# Shaping a minibinder against a DUF2218 protein

The target, a DUF2218 domain-containing protein from Gammaproteobacteria: MPVSTASATIATTDASRLIKRLCTHWAHKLEVEFDATQARIAFDAHTVARLSAGASALEARIEAPDEARLRRYQDVVANHLHRMARGETLEIGWQPGTRAD

The starting design, a minibinder of 92 residues: SKEILRRLLAALERAAENREEIGKVAEEILRILRSSDDADDPDGPNDPARIFEEYGIYDLYDFYIDYGEEASAEELIERFEEAEERVRERLQ

Computed backbone of the complex, before any changes:
């Protein structure tokens, strides 16, 4: 099936803590796997977010079955990241479209 | 929405009187925060993150986010006492 994707590189020195906060928040209602540097959050069978923590950035990627679902979950992930980043202003810019493998 | 605040206030008052059971009270607070949340909607209107924004209860928000990282009973008590004050103010 075709997959729509978006990614963001989010400048932060608190990436690992953002992963823990976001995953702990959603663990009671979603399938979530995470550790200090990586996370996978399944919103449903075809909509998944992946997070990766670096020293100076959080890398986020969303895969969805179509563009409408992708845009919805871009908003869902970004809004929750803003809420979890209490005291830190995040700049979240999604790059739609393609993986450059 | 004020019903959740009244439940939170009752639990926070018990924390102040039951230091030996602070862990049980912390679990109750988490249960209260999750009890109205929609299991199938990751951004529903009853999401605890939205409730904290609506009422400005940042001490409970920090506790909810960082629950597994609390180091001591004294630190939990301090956070709960501050949260109790703010919840009480919002119910006025």
């Amino acid at each position: 099936m075709p997959v729509s994707t978006a990614s963001a590189t989010i400048a932060t020195t608190d990436a690992s803590r953002l992963i823990k906060r976001l995953c702990t928040h959603w663990a009671h209602k979603l399938e979530v796997e995470f550790d200090a540097t990586q996370a996978r959050i399944a919103f449903d069978a075809h909509t998944v977010a992946r997070l990766s923590a670096g020293a100076s950035a959080l890398e986020a990627r969303i895969e969805a079955p179509d563009e409408a679902r992708l845009r919805r979950y871009q908003d869902v992930v970004a809004n929750h990241l803003h809420r979890m980043a209490r005291g830190e202003t995040l700049e979240i810019g999604w790059q739609p479209g393609t993986r450059a493998d | 929405s004020k019903e959740i605040l009244r439940r939170l206030l009752a639990a926070l008052e018990r924390a102040a009187e039951n230091r030996e059971e602070i862990g049980k009270v912390a679990e109750e607070i988490l249960r209260i925060l999750r009890s109205s949340d929609d299991a199938d909607d990751p951004d529903g209107p009853n999401d605890p993150a939205r409730i904290f924004e609506e009422y400005g209860i940042y001490d409970l928000y920090d506790f909810y986010i960082d629950y597994g990282e609390e180091a001591s009973a004294e630190e939990l008590i301090e956070r709960f006492e501050e949260a109790e004050e703010r919840v009480r103010e919002r119910l006025q």

The target site mixes basic residues, including Lys20, Arg21, Lys29, Arg83 and Arg86, with histidines and a nonpolar patch at Trp26, Phe43 and Val76. A binder loop sets Pro42 on that patch, while the binder's fourth helix offers acidic side chains to the positive charges.

All structures and outcomes here are computed rather than measured. Every substitution is in the binder, and each trial starts from the best design so far, the working design.

## Leu30Arg + Tyr58Leu

Would Leu30Arg + Tyr58Leu hurt the binder's grip on the target? Yes, it is predicted to weaken binding. Neither Leu30, in the binder's second helix, nor Tyr58, in its fourth, steadily touches the target, and the variant cannot be placed reliably, so contacts do not explain the loss. We keep the starting design.

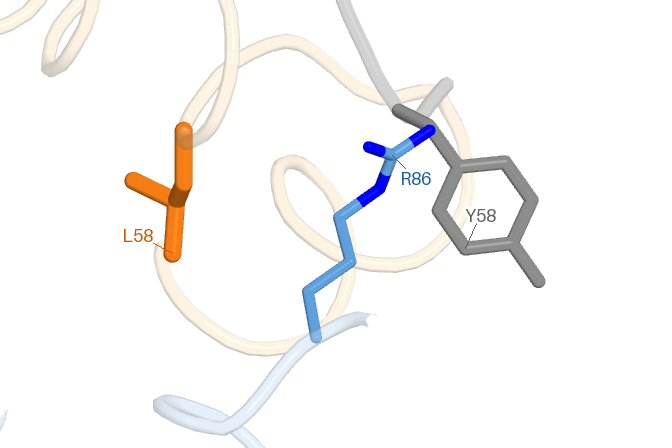
Tyr58Leu overlaid on the earlier pose near target Arg86, with the old side chain gray, the new one orange and the target blue. These views use one predicted model apiece and draw its polar contacts as dashes; some don't hold up in repeat predictions, and the text doesn't count them.

## Ile4Leu + Arg19Gly

Does Ile4Leu + Arg19Gly weaken or strengthen the association? It weakens it in the prediction, and we drop the pair. These positions, in the first helix and the following loop, have no lasting target contacts. The variant's placement is uncertain and the cause unclear.

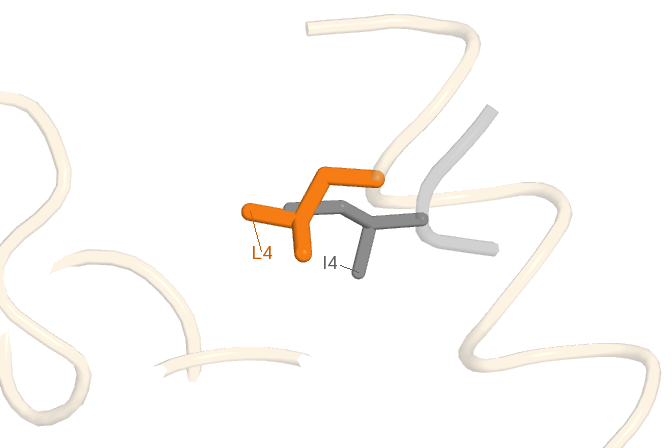
Ile4Leu, with no target residue close enough to draw.

## Arg34Lys + Glu69Gln

If we make Arg34Lys + Glu69Gln, do we lose affinity? Yes, predicted affinity falls. Binder Arg34 rests against target His28, and Glu69 forms a salt bridge with target Lys20. Lysine lacks arginine's flat guanidinium group and glutamine lacks glutamate's charge, so either could matter, though we have no dependable pose to check. Neither is kept.

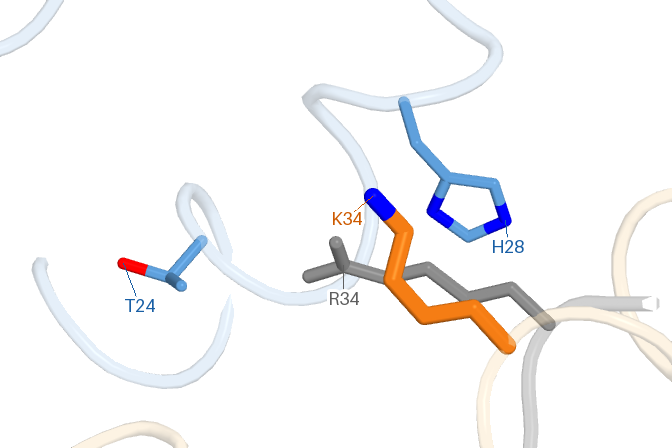
Arg34Lys overlaid on the earlier pose, with target Thr24 and His28.

## Ala39Trp + Pro42His

Would Ala39Trp + Pro42His loosen the binder's hold? Yes, modelled binding weakens, and the pair is discarded. Binder Ala39 only grazes target Lys29, but Pro42 sits on the nonpolar patch and has backbone hydrogen bonds with target Trp26 and His80. The variant finds no convincing position. Polar histidine may suit the patch poorly, or tryptophan may crowd the loop.

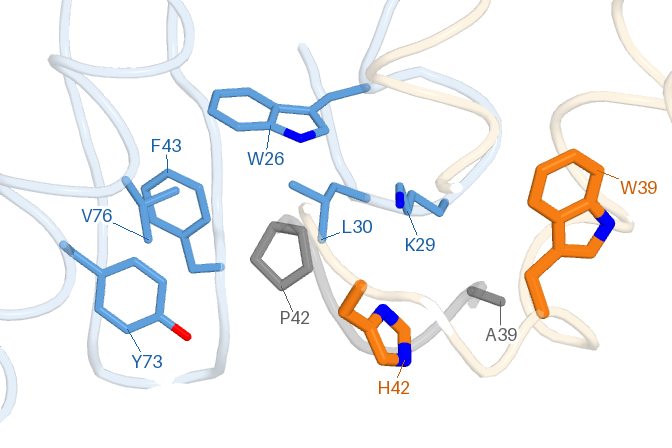
Pro42His and Ala39Trp overlaid on the earlier pose, with target residues including Trp26, Lys29, Phe43 and Val76.

## Asp37Tyr + Tyr64Thr

Does Asp37Tyr + Tyr64Thr weaken or strengthen binding? It is predicted to weaken it. In the binder loop, Asp37 hydrogen-bonds to target His28 and pairs with target Lys29, while binder Tyr64 hydrogen-bonds to target His25. Losing the first residue's charge or the second's reach could explain why no clear pose emerges. The working design stands.

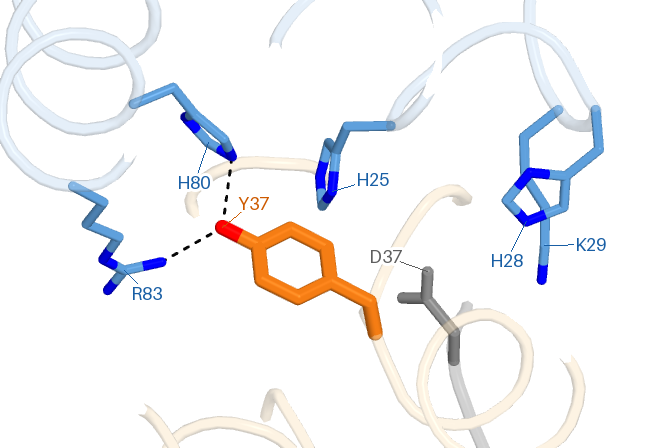
Asp37Tyr, with target His25, His28, Lys29, His80 and Arg83.

## Arg34Tyr + Arg50Glu + Tyr61Asp + Asp62Glu

If we make Arg34Tyr + Arg50Glu + Tyr61Asp + Asp62Glu, do we lose affinity? Yes, computed affinity falls, and we keep none. Binder Arg50 lies near target Arg83, so reversing its charge might ease repulsion. But the set also replaces Arg34 against target His28, Tyr61 bonded to the backbone of target Arg83, and Asp62 paired with target Arg86. The new arrangement is uncertain, and the effects cannot be separated.

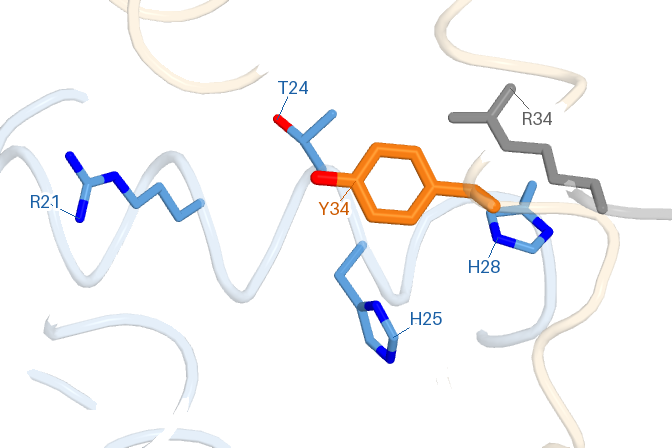
Arg34Tyr, with target Arg21, Thr24, His25 and His28.

## Arg34Gln + Phe80Leu

Would Arg34Gln + Phe80Leu hurt the grip? Yes, binding is expected to weaken. Glutamine may cover target His28 less well than arginine does. Binder Phe80, in the fifth helix, has no regular target contact, so any effect there is probably indirect. No trustworthy pose results, and we stay with the starting design.

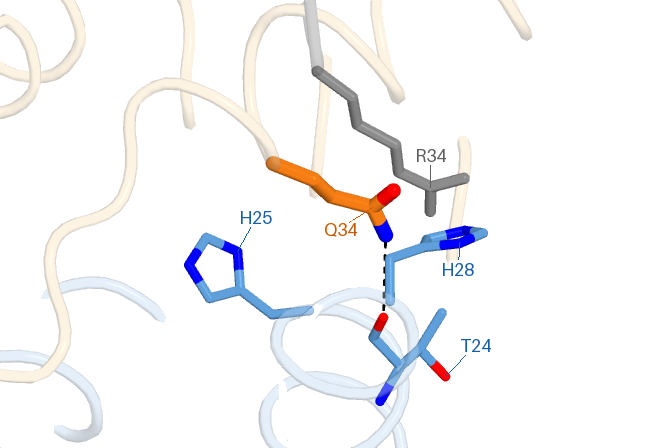
Arg34Gln, with target Thr24, His25 and His28.

## Ile4Leu + Arg14Glu + Tyr58Leu + Ile65Leu

Does Ile4Leu + Arg14Glu + Tyr58Leu + Ile65Leu weaken or strengthen the association? It greatly strengthens the predicted association, and this becomes the working design.

In the fourth helix, Ile65 touches only target Arg21, whereas Leu65 also reaches target Thr24, His25 and Met84. Leucine branches farther from the backbone, which may let it settle across this surface. Leu58 newly leans on target Arg83, while binder positions 4 and 14 stay out of steady contact.

The pose also shifts: binder Arg34 and Asp43 gain hydrogen bonds to target His28 and Asn79, respectively, and binder Asp37 loses its salt bridge. The fourth-helix leucines are a plausible explanation, but no single substitution can take the credit.

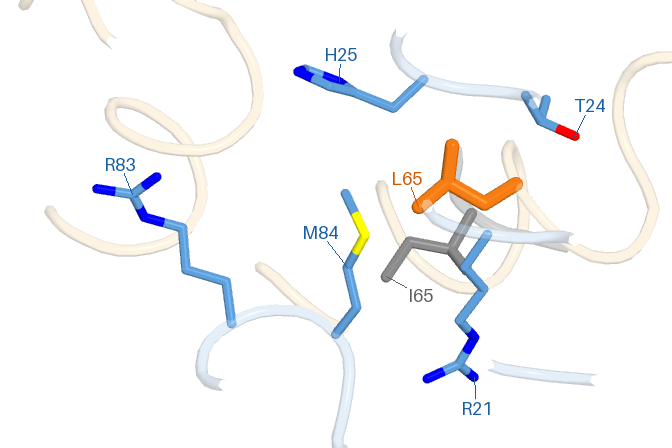
Ile65Leu, with target Arg21, Thr24, His25, Arg83 and Met84.

## Asp47Asn + Leu65Glu + Glu69Leu + Glu70Asp

If we make Asp47Asn + Leu65Glu + Glu69Leu + Glu70Asp, do we lose affinity? Yes, predicted affinity falls sharply, and the set is dropped. A charge replaces Leu65's nonpolar surface, Asp47 loses the charge that pairs with target Lys29, and leucine cannot copy Glu69's hydrogen bond to target His28. Glu70, which pairs with target Lys20, is shortened. Any of these might explain the lack of a settled pose.

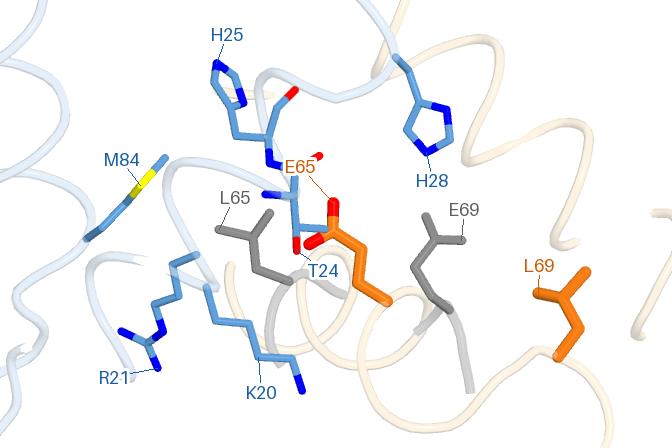
Leu65Glu and Glu69Leu overlaid on the earlier pose, with target Lys20, Arg21, Thr24, His25, His28 and Met84.

## Leu58Ala + Leu65Ala

Would Leu58Ala + Leu65Ala hurt the binder's grip? Yes, modelled binding is far weaker. Alanine suits a helix but is probably too short to replace Leu58 against target Arg83, or Leu65 across target Arg21, Thr24, His25 and Met84. The variant has no reliable placement, and both leucines stay.

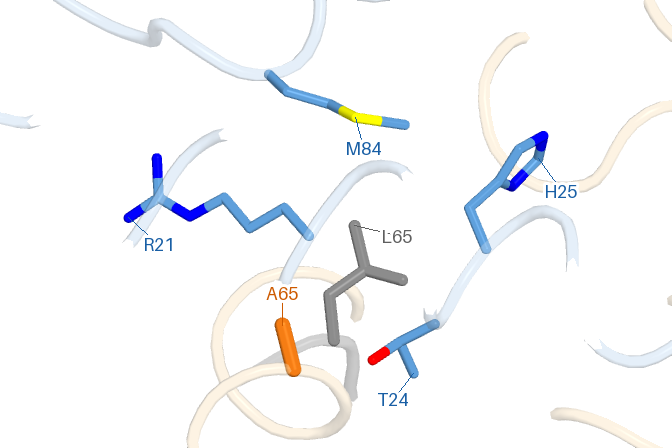
Leu65Ala, with target Arg21, Thr24, His25 and Met84.

## Arg34Met + Ser35Ala + Asp43Ser + Arg50Ser

Does Arg34Met + Ser35Ala + Asp43Ser + Arg50Ser weaken or strengthen binding? It is predicted to weaken it severely, so we keep none. Methionine cannot reproduce Arg34's hydrogen bond to target His28, nor serine Asp43's salt bridge with target Arg83. Binder Ser35 hardly meets the target. Removing Arg50 takes both a like charge and a packing partner from target Arg83. With the pose unresolved, these remain possible causes.

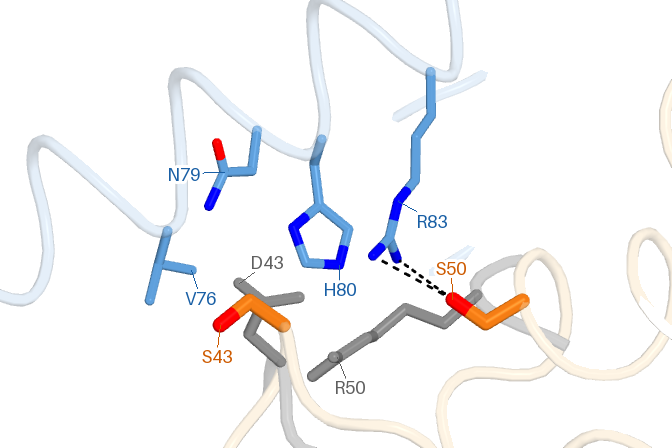
Asp43Ser and Arg50Ser, with target Val76, Asn79, His80 and Arg83.

## Ala49Arg + Asp59Pro

If we make Ala49Arg + Asp59Pro, do we lose affinity? Yes, computed affinity drops steeply, and the pair is discarded. Binder Ala49 only brushes target His25 and Arg83, as Asp59 does target Arg86. The variant cannot be positioned with confidence. Arginine may bring unwelcome bulk and charge near target Arg83, or proline may disrupt the fourth helix.

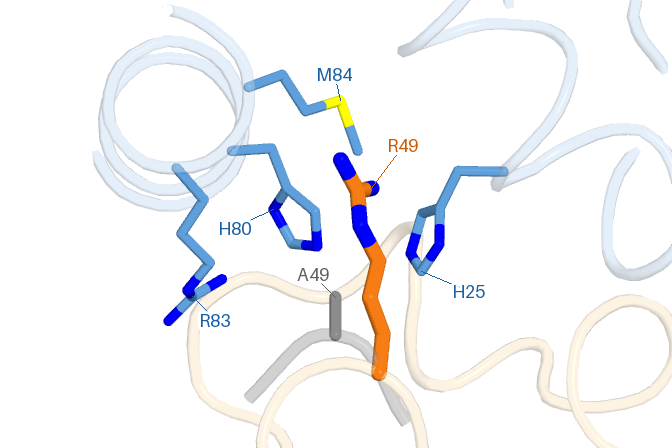
Ala49Arg overlaid on the earlier pose, with target His25, His80, Arg83 and Met84.

## Asn18Arg + Glu54Lys

Would Asn18Arg + Glu54Lys hurt the grip? No, it is predicted to improve it, and both join the working design. Neither position, in the first and third helices, holds a target contact before or after. Yet the pose shifts: binder Ser1 makes a backbone-to-backbone hydrogen bond with target Ala27, and binder Lys2 and Leu5 replace Arg34 against target His28. The benefit seems indirect, and the contacts do not show what drives the shift.

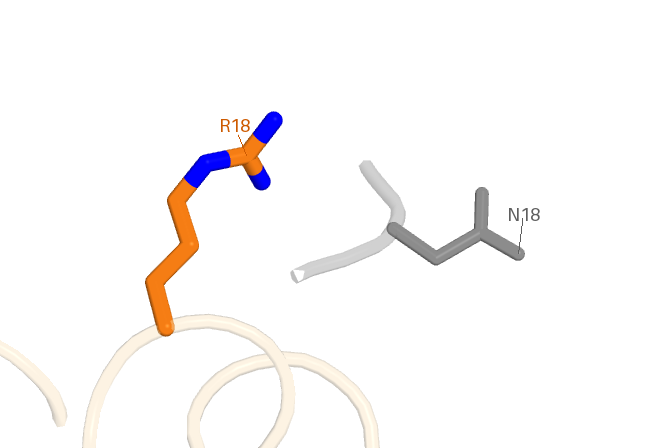
Asn18Arg, with the old binder overlaid on the new pose and no target residue near enough to draw.

## Ser1Leu + Gly44Gln + Tyr61Asn + Asp66Met

Does Ser1Leu + Gly44Gln + Tyr61Asn + Asp66Met weaken or strengthen the association? It weakens it greatly in the prediction, and the working design stands. Methionine cannot keep Asp66's salt bridge with target Arg21, and asparagine may fall short of target His25, Tyr61's partner. Binder Ser1 bonds through its backbone and Gly44 only skims target Lys29, but larger residues could disturb either spot. No credible pose settles the matter.

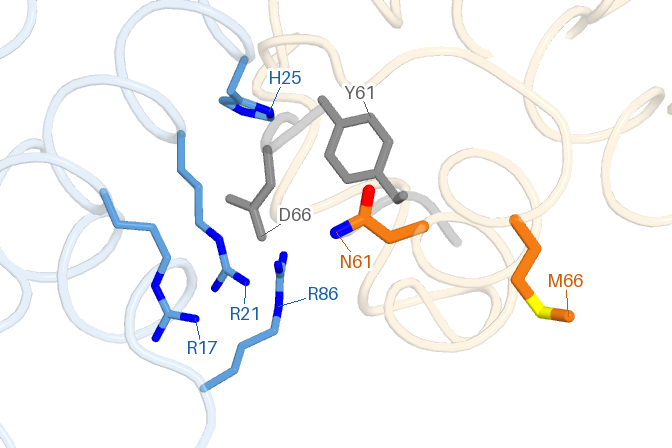
Asp66Met and Tyr61Asn overlaid on the earlier pose, with target Arg17, Arg21, His25 and Arg86.

## Arg19Gly + Leu30Arg

If we make Arg19Gly + Leu30Arg, do we lose affinity? No, we gain predicted affinity, and both are carried forward. Neither position steadily touches the target before or after, and binder Leu65 even loses its contact with target Met84, so the interface does not explain the gain. Each substitution belongs to an earlier losing pair, which shows why a pair's result cannot be assigned to its members in every background.

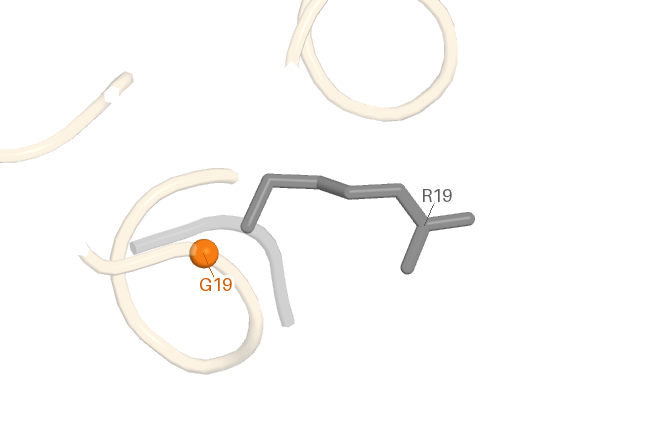
Arg19Gly, with no target residue within drawing range.

## Leu5Tyr + Asp66Ile

Would Leu5Tyr + Asp66Ile loosen the binder's hold? Yes, binding is expected to be far weaker, and neither is kept. Tyrosine may be too bulky where Leu5 meets target His28, and isoleucine cannot replace Asp66's charge beside target Arg21. The pose is uncertain. A nonpolar residue at binder position 66 again accompanies a large loss, though again alongside another change.

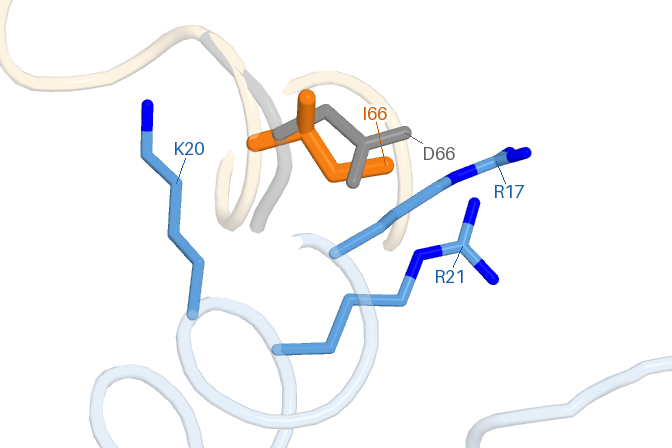
Asp66Ile overlaid on the earlier pose, with target Arg17, Lys20 and Arg21.

## Asn46Val + Leu58Gln

Does Asn46Val + Leu58Gln weaken or strengthen binding? It weakens modelled binding, and we drop it. Binder Leu58 now lies against target Arg86, a contact that polar glutamine does not maintain. Val46 loses asparagine's faint touch on target His28 and Lys29. Elsewhere, binder Asp38 loses its salt bridge with target Lys29, and Pro42 loses contacts with target Val76 and His80, so the cost may involve both helix and loop.

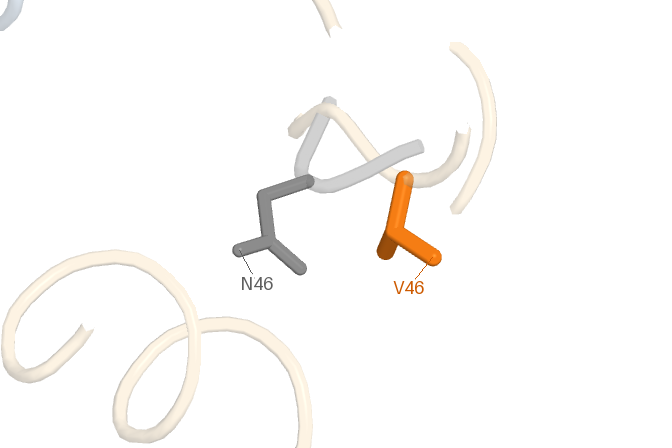
Asn46Val, with no target residue close enough to show.

## Asp40Leu + Asp43Ala + Asp62Glu + Glu70Asp

If we make Asp40Leu + Asp43Ala + Asp62Glu + Glu70Asp, do we lose affinity? Yes, predicted affinity falls a long way, and none is kept. Leu40 gains contact with target Lys29, while binder position 43 remains marginal. Glu62 still touches target Arg21 and Arg86 but loses the salt bridge to the latter, and Asp70 no longer pairs with target Lys20. Both keep their charge, which suggests that reach matters too, although removing the loop's acids may also contribute.

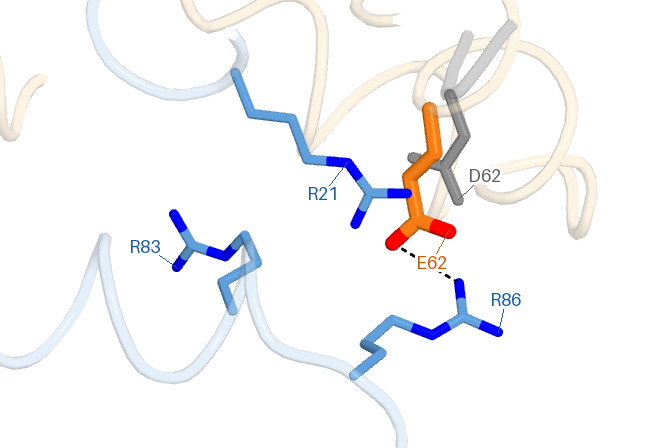
Asp62Glu, with target Arg21, Arg83 and Arg86.

## The resulting design and what the target wants

The best design overall carries Ile4Leu + Arg14Glu + Asn18Arg + Arg19Gly + Leu30Arg + Glu54Lys + Tyr58Leu + Ile65Leu. It is predicted to bind far better than the start, with a confidently modelled interface.

Its sequence: SKELLRRLLAALEEAAERGEEIGKVAEEIRRILRSSDDADDPDGPNDPARIFEKYGILDLYDFYLDYGEEASAEELIERFEEAEERVRERLQ

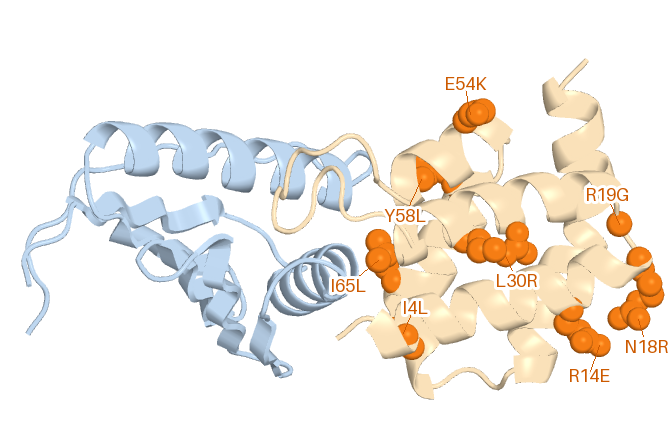
The final complex, with the target pale blue, the binder pale orange and side chains that differ from the start as orange spheres.

The predictions favor a fourth helix that combines nonpolar packing with well-placed acids. Binder Leu58 meets target Arg86, and Leu65 spans target Arg21, Thr24 and His25. Binder Asp62, Asp66 and Glu70 pair with target Arg86, Arg21 and Lys20, respectively, while Tyr61 hydrogen-bonds to target His25 and Tyr64 rests on target Thr24.

Outside that helix, they favor keeping Pro42 on the target's nonpolar patch, Asp38 and Asp47 opposite target Lys29 and Arg83, and the binder's N-terminal end against target Ala27 and His28.

They disfavor sets that shrink the fourth-helix leucines or make them polar, remove or resize the paired acids, replace Pro42, or put proline in the fourth helix. Since every trial combines substitutions, these preferences are inferences. Positions outside the interface also change predicted binding, and need judging in the design that will carry them.